Side-chain changes in a nanobody modeled against a Bacteroidota cupin domain

The target was a cupin domain-containing protein from Bacteroidota, and the sequence used may be one domain of it. The site lay mainly on a set of β-strands that present aromatic, aliphatic and polar side chains. The binder was a nanobody (VHH). All structures and binding outcomes were computed, and none has been measured.

Target sequence: MYESSRVKEGGPALHTHFDQDEMWYVLEGEFLIKVGDVIHQAKAGDTVFGPRNVPHCFAKIGKGDGRLLMTFQPAGKMEAFFQKVSEGALKTMSEAEQDKFREEHGFKRVGPPINQLKK

Starting nanobody: QVQLVESGGGSVQAGGSLRLSCAASGVTLSNFNVGWFRQAPGKQREFVAAIIRIGDIIYYADSVKGRFTITRDNAKNTMYLQMDSLKPEDTAVYYCNAAYFDSSRKRQNYWGQGTQVTVSS

In silico complex, binder last:
Amino acid sequence: MYESSRVKEGGPALHTHFDQDEMWYVLEGEFLIKVGDVIHQAKAGDTVFGPRNVPHCFAKIGKGDGRLLMTFQPAGKMEAFFQKVSEGALKTMSEAEQDKFREEHGFKRVGPPINQLKK
Amino acid sequence: QVQLVESGGGSVQAGGSLRLSCAASGVTLSNFNVGWFRQAPGKQREFVAAIIRIGDIIYYADSVKGRFTITRDNAKNTMYLQMDSLKPEDTAVYYCNAAYFDSSRKRQNYWGQGTQVTVSS
Repeated sequence: MYESSRVKEGGPALHTHFDQDEMWYVLEGEFLIKVGDVIHQAKAGDTVFGPRNVPHCFAKIGKGDGRLLMTFQPAGKMEAFFQKVSEGALKTMSEAEQDKFREEHGFKRVGPPINQLKK
Repeated sequence: QVQLVESGGGSVQAGGSLRLSCAASGVTLSNFNVGWFRQAPGKQREFVAAIIRIGDIIYYADSVKGRFTITRDNAKNTMYLQMDSLKPEDTAVYYCNAAYFDSSRKRQNYWGQGTQVTVSS
């Protein structure tokens, strides 16, 4: 299962997947990608791997738009998650409801986004 | 020691076809995410097509979807880009890319030297 994202700045909070490994392939722009305690600087053509049960996140850096291809192995409920988000599911949820929704789809937030992590 | 060598570029009229090849040495391409990128004069390098190692997922840029086909021949350690229904906006230098993502090894990212494709109207 794969998902393509266009990112102008920032990125998601630190999270873990219970049963899915994740891979990022940078299609455009430059990103920081955190996997465990390691922060990778990745640009077009770079690949980074995020094992299940290891906290990870990413953030767009530099000027212009970024574009990532993400894959999940096995897919689990990630396709359903992205479909529901594209339909606006999160817009009607509190933060607590959003956390429950993520856990129902196999992952949870475990920390802040990269731009809020201690340097 | 690692080399990616593109070939098959050239000039063609709009509506025509070309097949690009990327022959690899020093690595086994089936262990990598492999892809094609292109760069026109005065523009940023842009993504064209990729084969993602995990799941053998094939992904295309919207601008080439339905016209271009990426393939890999593991026996020849070579990746191809079949380009059909070519348009003047496809004119660019085309680069092959191989990226390694094994967590037990250093990240590796290899590029070819590029091959020119020119599409005249």

Residues are numbered sequentially along each chain, not by an antibody scheme. Each mutant was made from, and compared with, the best design up to that point, called the current lead.

1. Binder Ile52, in CDR2, was changed to Gln. The isoleucine had packed against target Met23, Tyr25 and Leu69. The change appeared to impair modeled binding severely, and it was dropped. The mutant could not be placed reliably on the target, probably because a polar amide is poorly suited to this hydrophobic patch.

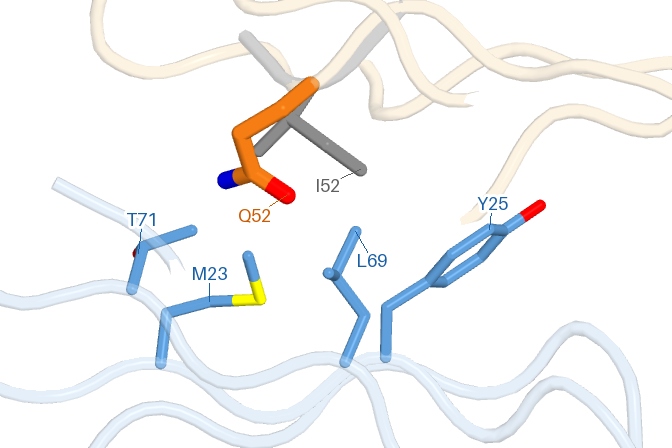
Ile52 to Gln, overlaid on the earlier pose near target Met23, Tyr25, Leu69 and Thr71, with the old side chain gray, the new one orange and target residues blue. Dashes in these pictures mark polar contacts in a single prediction; the description keeps to bonds found in a majority of the models.

2. Binder Gly35, in CDR1, was changed to Trp. The glycine had only grazed target Tyr25. The predicted interaction suffered greatly, and glycine was retained. No dependable binding geometry emerged, which suggested that there was too little room for an indole ring between the two proteins.

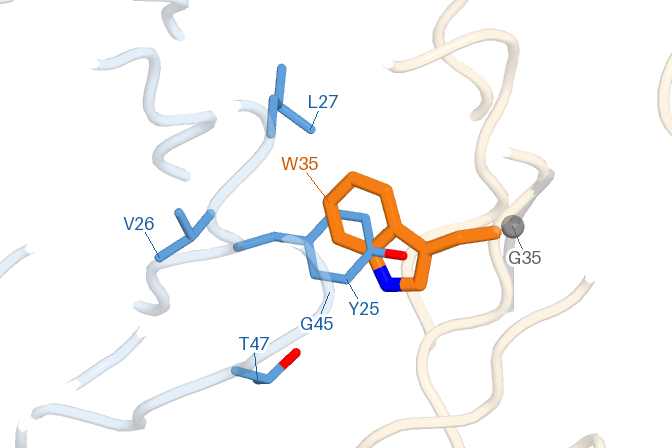
Gly35 to Trp, overlaid on the earlier pose near target Tyr25, Val26, Leu27, Gly45 and Thr47.

3. The same Gly35, at the edge of target Tyr25, was changed to Glu. This mutant was predicted to bind far less strongly than the current lead and was set aside. Its placement was also uncertain. Burying a charge may have added to the cost, but crowding would account for both the Trp and Glu results.

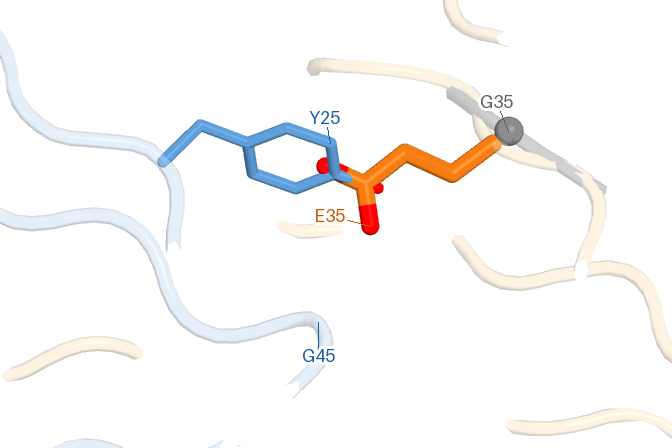
Gly35 to Glu, overlaid on the earlier pose near target Tyr25 and Gly45.

4. Binder Asn33, in CDR1, was changed to Gln. The asparagine had formed a hydrogen bond with target Thr47. The change appeared to weaken binding in the model and was not kept. The complex was too uncertain for contacts to be assigned. Glutamine carries the same amide on a longer arm, so the reach of the side chain probably mattered.

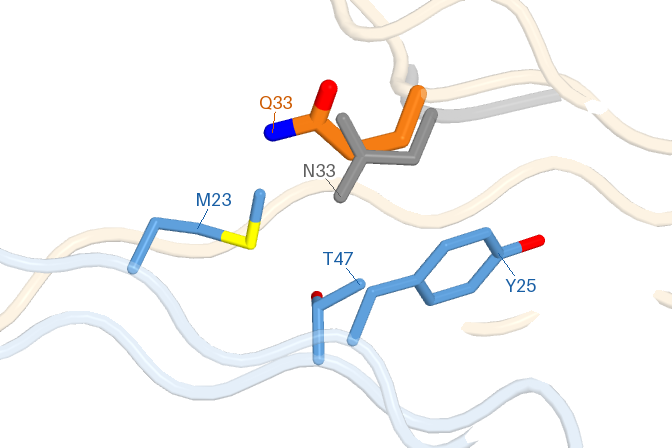
Asn33 to Gln, with target Met23, Tyr25 and Thr47.

5. Binder Phe101, in CDR3, was changed to Leu. The ring had rested on target Thr47 and Phe49. The predicted interaction was essentially unaffected, and the current lead stood. Leucine packed on target Val48 and Phe49, while binder Tyr59 lost its packing against target Ser4. An aliphatic group could apparently cover this surface about as well as a ring.

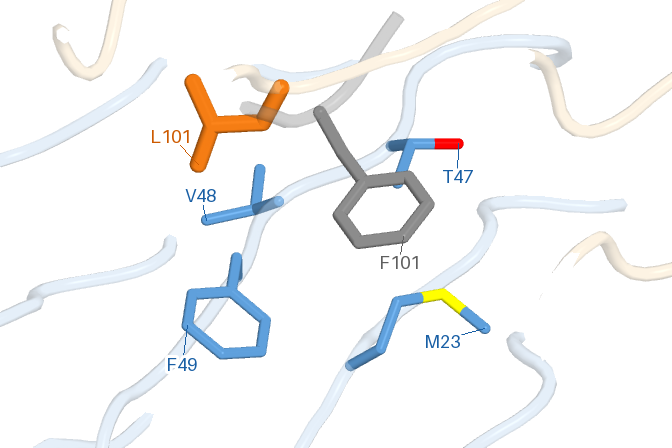
Phe101 to Leu, with target Met23, Thr47, Val48 and Phe49.

6. Binder Phe101, the partner of target Thr47 and Phe49, was next changed to Tyr. The mutant was predicted to bind about as strongly as the current lead, so phenylalanine stayed. Tyrosine kept the old contacts, added packing on target His40 and Val48, and formed a hydrogen bond with His40. These additions brought no evident gain, perhaps because the new bond merely replaced one with water.

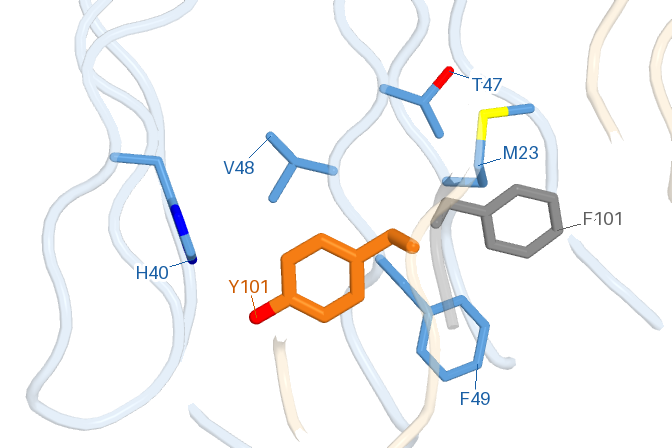
Phe101 to Tyr, with target Met23, His40, Thr47, Val48 and Phe49.

7. Binder Ala99, in CDR3, was changed to Ser. The alanine had made only marginal contact with target Tyr25, Gly45 and Thr47. The change appeared to enhance modeled binding, and this mutant became the current lead. Serine packed on Tyr25 and formed hydrogen bonds with Thr47 and with the backbone at Gly45 and Thr47. Its hydroxyl probably satisfied nearby polar groups while adding little bulk.

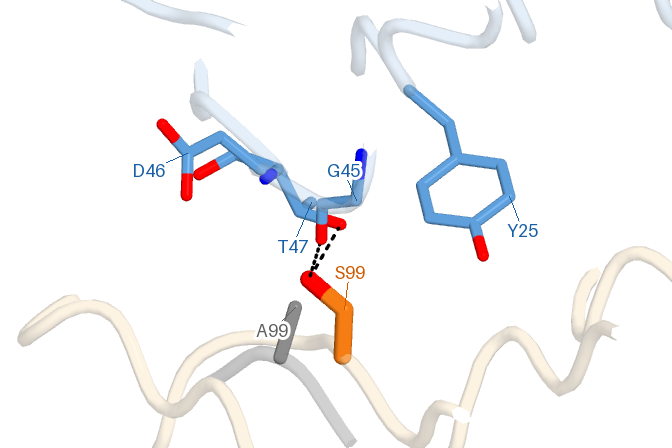
Ala99 to Ser, with target Tyr25, Gly45, Asp46 and Thr47.

8. In CDR2, binder Ile54 was changed to Asp and Tyr59 to Trp. Ile54 had packed on target Gln73, while Tyr59 had packed on target Ser4, Leu27 and Leu69 and hydrogen-bonded to Ser4 and Arg67. The predicted interaction suffered badly, and neither change was kept. No trustworthy complex was obtained. A charge in place of a nonpolar contact, or a larger ring lacking the tyrosine hydroxyl, could each have been responsible.

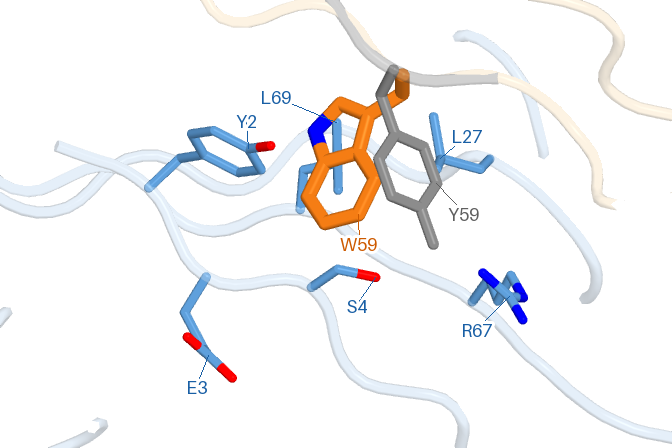
Tyr59 to Trp, overlaid on the earlier pose near target Tyr2, Glu3, Ser4, Leu27, Arg67 and Leu69.

9. Binder Tyr59 was changed to Arg, together with Arg107 to Tyr in CDR3. Tyr59 had engaged target Ser4, Leu27, Arg67 and Leu69, whereas Arg107 in the current lead only brushed target His40 to Ala42 and Asp46 to Val48. The mutant was predicted to bind less strongly and was discarded. Arg59 hydrogen-bonded to target Tyr2 and packed on Tyr2 and Leu69, but it sat close to the positive charge of Arg67. Tyr107 made only glancing contact with Thr47. Binder Ser99 also lost its packing on Tyr25 and its bond to the Thr47 backbone, and binder Phe101 no longer packed on Thr47. Charge repulsion was a plausible cause, although the two changes were not separated.

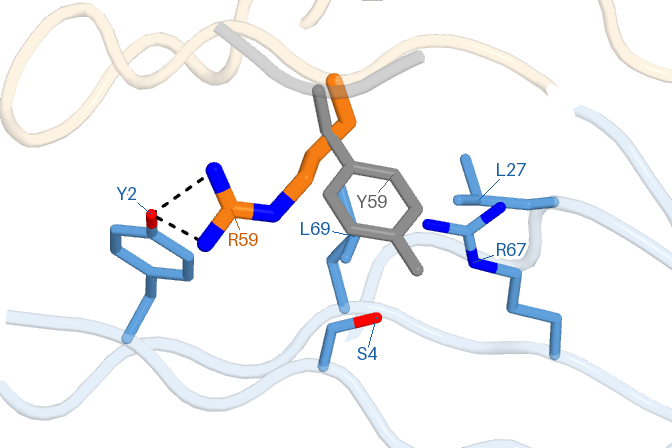
Tyr59 to Arg, with target Tyr2, Ser4, Leu27, Arg67 and Leu69.

10. Binder Tyr100, in CDR3, was changed to Ser. The tyrosine had scarcely reached target Thr47. The change appeared to leave modeled binding about the same, and it was not adopted from this mutant. Serine was equally peripheral, suggesting that the ring had contributed little to the interface.

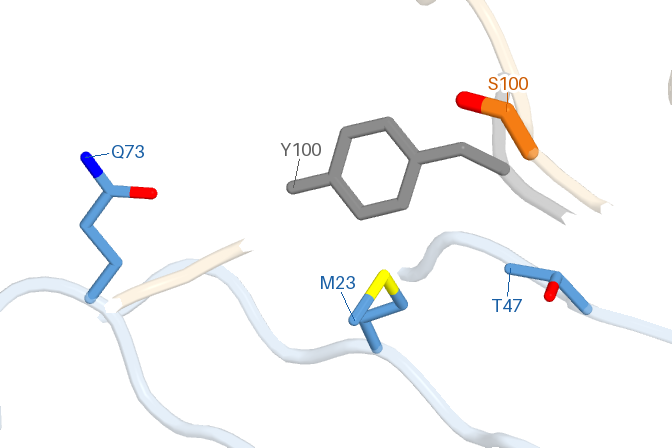
Tyr100 to Ser, with target Met23, Thr47 and Gln73.

11. Binder Asn109, in CDR3, was changed to Val. The asparagine had formed a hydrogen bond with target Asp46. The predicted interaction benefited, and the mutant, which also carried Ser99, became the current lead. Valine packed against Asp46. Elsewhere, binder Asn97 gained a hydrogen bond to the backbone of target Gly45, and binder Trp111 gained packing on target Ala44. The strand-favoring valine may have seated this part of the binder more closely, outweighing the lost bond.

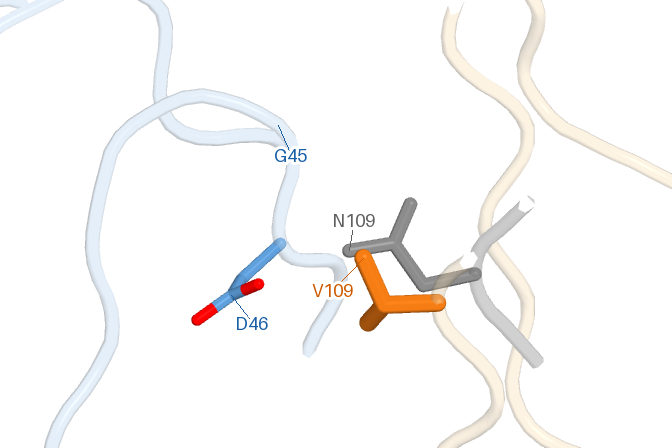
Asn109 to Val, with target Gly45 and Asp46.

12. Binder Ile54, which packed on target Gln73, was changed to Ala. The mutant was predicted to bind much less strongly than the current lead and was not pursued. The nanobody adopted a different pose, in which Ala54 had no consistent contact with the target. The larger side chain may have helped to fix the binder's orientation, although its modest contact did not fully explain so large an effect.

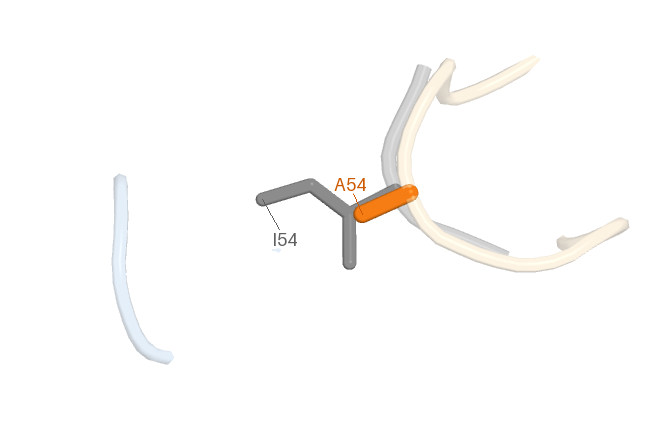
Ile54 to Ala, with the earlier binder overlaid on the mutant's pose and no target residue near enough to be drawn.

13. In CDR2, binder Ala50 was changed to Pro and Ile54 to Val. Ala50 had lightly touched target Tyr25, and Ile54 had lain against target Gln73. The pair appeared to impair modeled binding, and both changes were dropped. Pro50 packed on target Tyr25 and Leu27, and Val54 still reached Gln73, so the contacts did not explain the decline. Proline may have strained the backbone, or the shorter valine may have fitted less well.

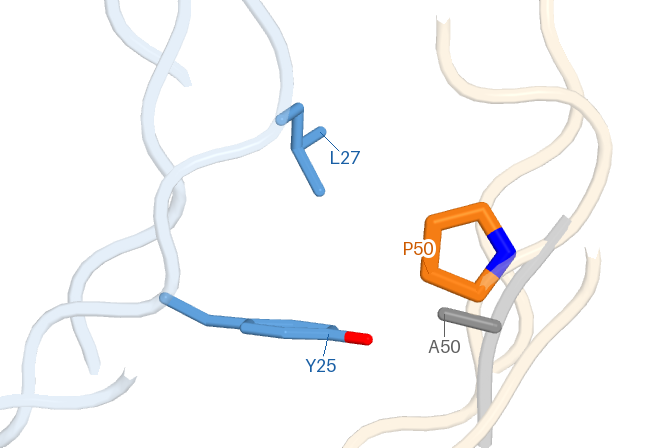
Ala50 to Pro, with target Tyr25 and Leu27.

14. Binder Val109, which packed on target Asp46, was changed to Asp. The predicted interaction suffered heavily, and valine remained. The mutant had no well-defined pose. Since the similarly sized but neutral asparagine had been accommodated here, repulsion from Asp46 was the likely reason.

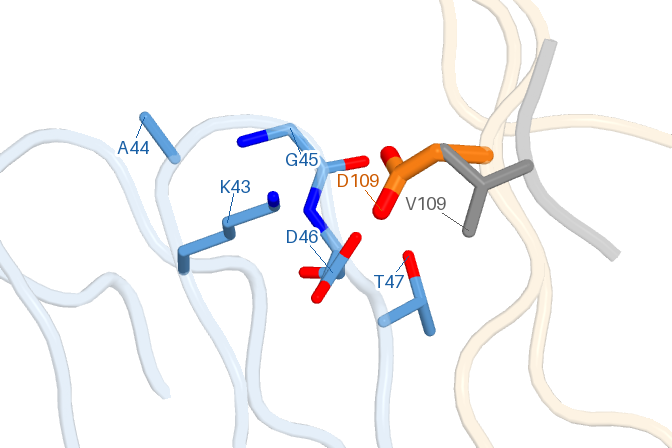
Val109 to Asp, overlaid on the earlier pose near target Lys43, Ala44, Gly45, Asp46 and Thr47.

15. Binder Ile52 was changed to Leu, together with Tyr100 to Ser. In the current lead, Ile52 packed on target Tyr25 and Leu69, and Tyr100 only skimmed target Thr47. The mutant was predicted to bind more strongly and became the current lead, with both changes carried forward. Each new residue had the same partners as the old one, and binder Trp111 lost its packing on target Ala44, so the contacts did not account for the gain. Tyr100 to Ser alone had been neutral in mutant 10, which pointed to a better hydrophobic fit by leucine. That comparison involved an earlier lead, however, and Leu52 was never modeled alone.

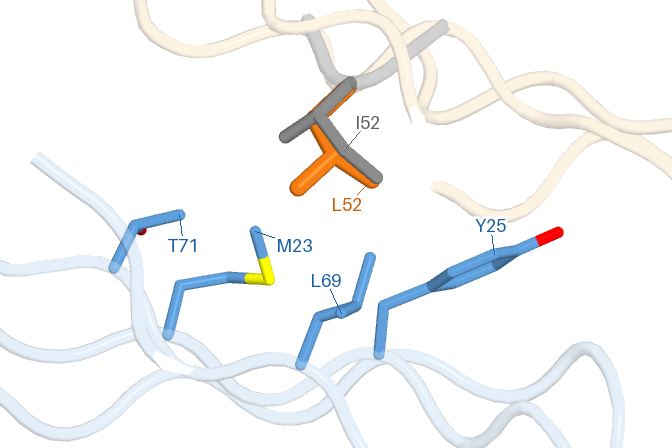
Ile52 to Leu, with target Met23, Tyr25, Leu69 and Thr71.

16. Binder Ser99 was changed to Asp. The serine had packed on target Asp46 and formed hydrogen bonds with target Thr47 and the backbone at Gly45 and Thr47. The change appeared to impair modeled binding severely, and serine was retained. No reliable arrangement of the complex was found. A carboxylate is larger than a hydroxyl and cannot donate hydrogen bonds, and it would probably have been repelled by Asp46.

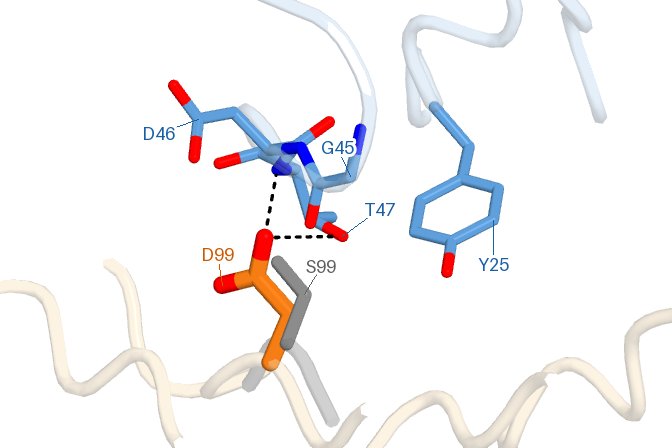
Ser99 to Asp, overlaid on the earlier pose near target Tyr25, Gly45, Asp46 and Thr47.

The best design overall was mutant 15, which differed from the start by Ile52 to Leu, Ala99 to Ser, Tyr100 to Ser and Asn109 to Val. It was predicted to bind far better than the starting nanobody, and its interface was modeled with moderate confidence.

Final nanobody: QVQLVESGGGSVQAGGSLRLSCAASGVTLSNFNVGWFRQAPGKQREFVAAILRIGDIIYYADSVKGRFTITRDNAKNTMYLQMDSLKPEDTAVYYCNASSFDSSRKRQVYWGQGTQVTVSS

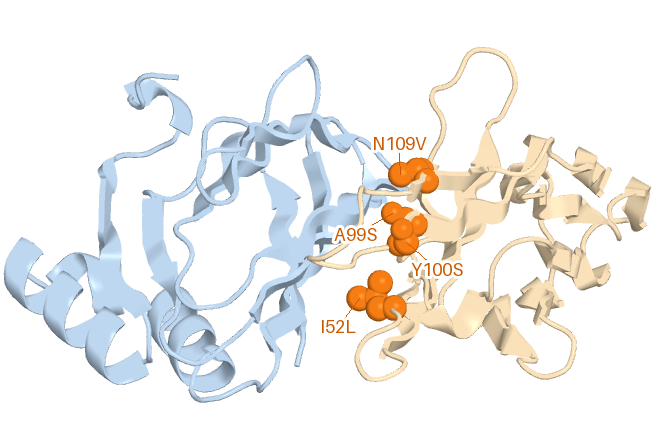
The whole final complex, with the target pale blue, the binder pale orange and the side chains that differ from the start shown as orange spheres.

Overall, the predictions favored nonpolar cover over target Tyr25, Leu27 and Leu69. Binder Leu52 supplied part of it, and framework Phe37 and Phe47, which were never varied, supplied more. They also favored Ile54 against target Gln73, and Tyr59, which combined packing with hydrogen bonds to target Ser4 and Arg67, although Tyr59 was only changed alongside other residues.

Along target Gly45 to Thr47, the predictions favored compact, neutral binder side chains: Asn33 and Ser99 for hydrogen bonding, and Val109 for packing. The unvaried Asn97 added hydrogen bonds, and Arg107 formed a salt bridge with target Asp46 in the final model. Binder position 101 accepted Phe, Tyr or Leu over target Phe49, and position 100 accepted Tyr or Ser. The predictions disfavored acidic residues at binder positions 99 and 109, Trp or Glu in place of Gly35, a longer amide at 33, a polar amide at 52 and truncation to Ala at 54. With less certainty, they also argued against a positive charge facing target Arg67.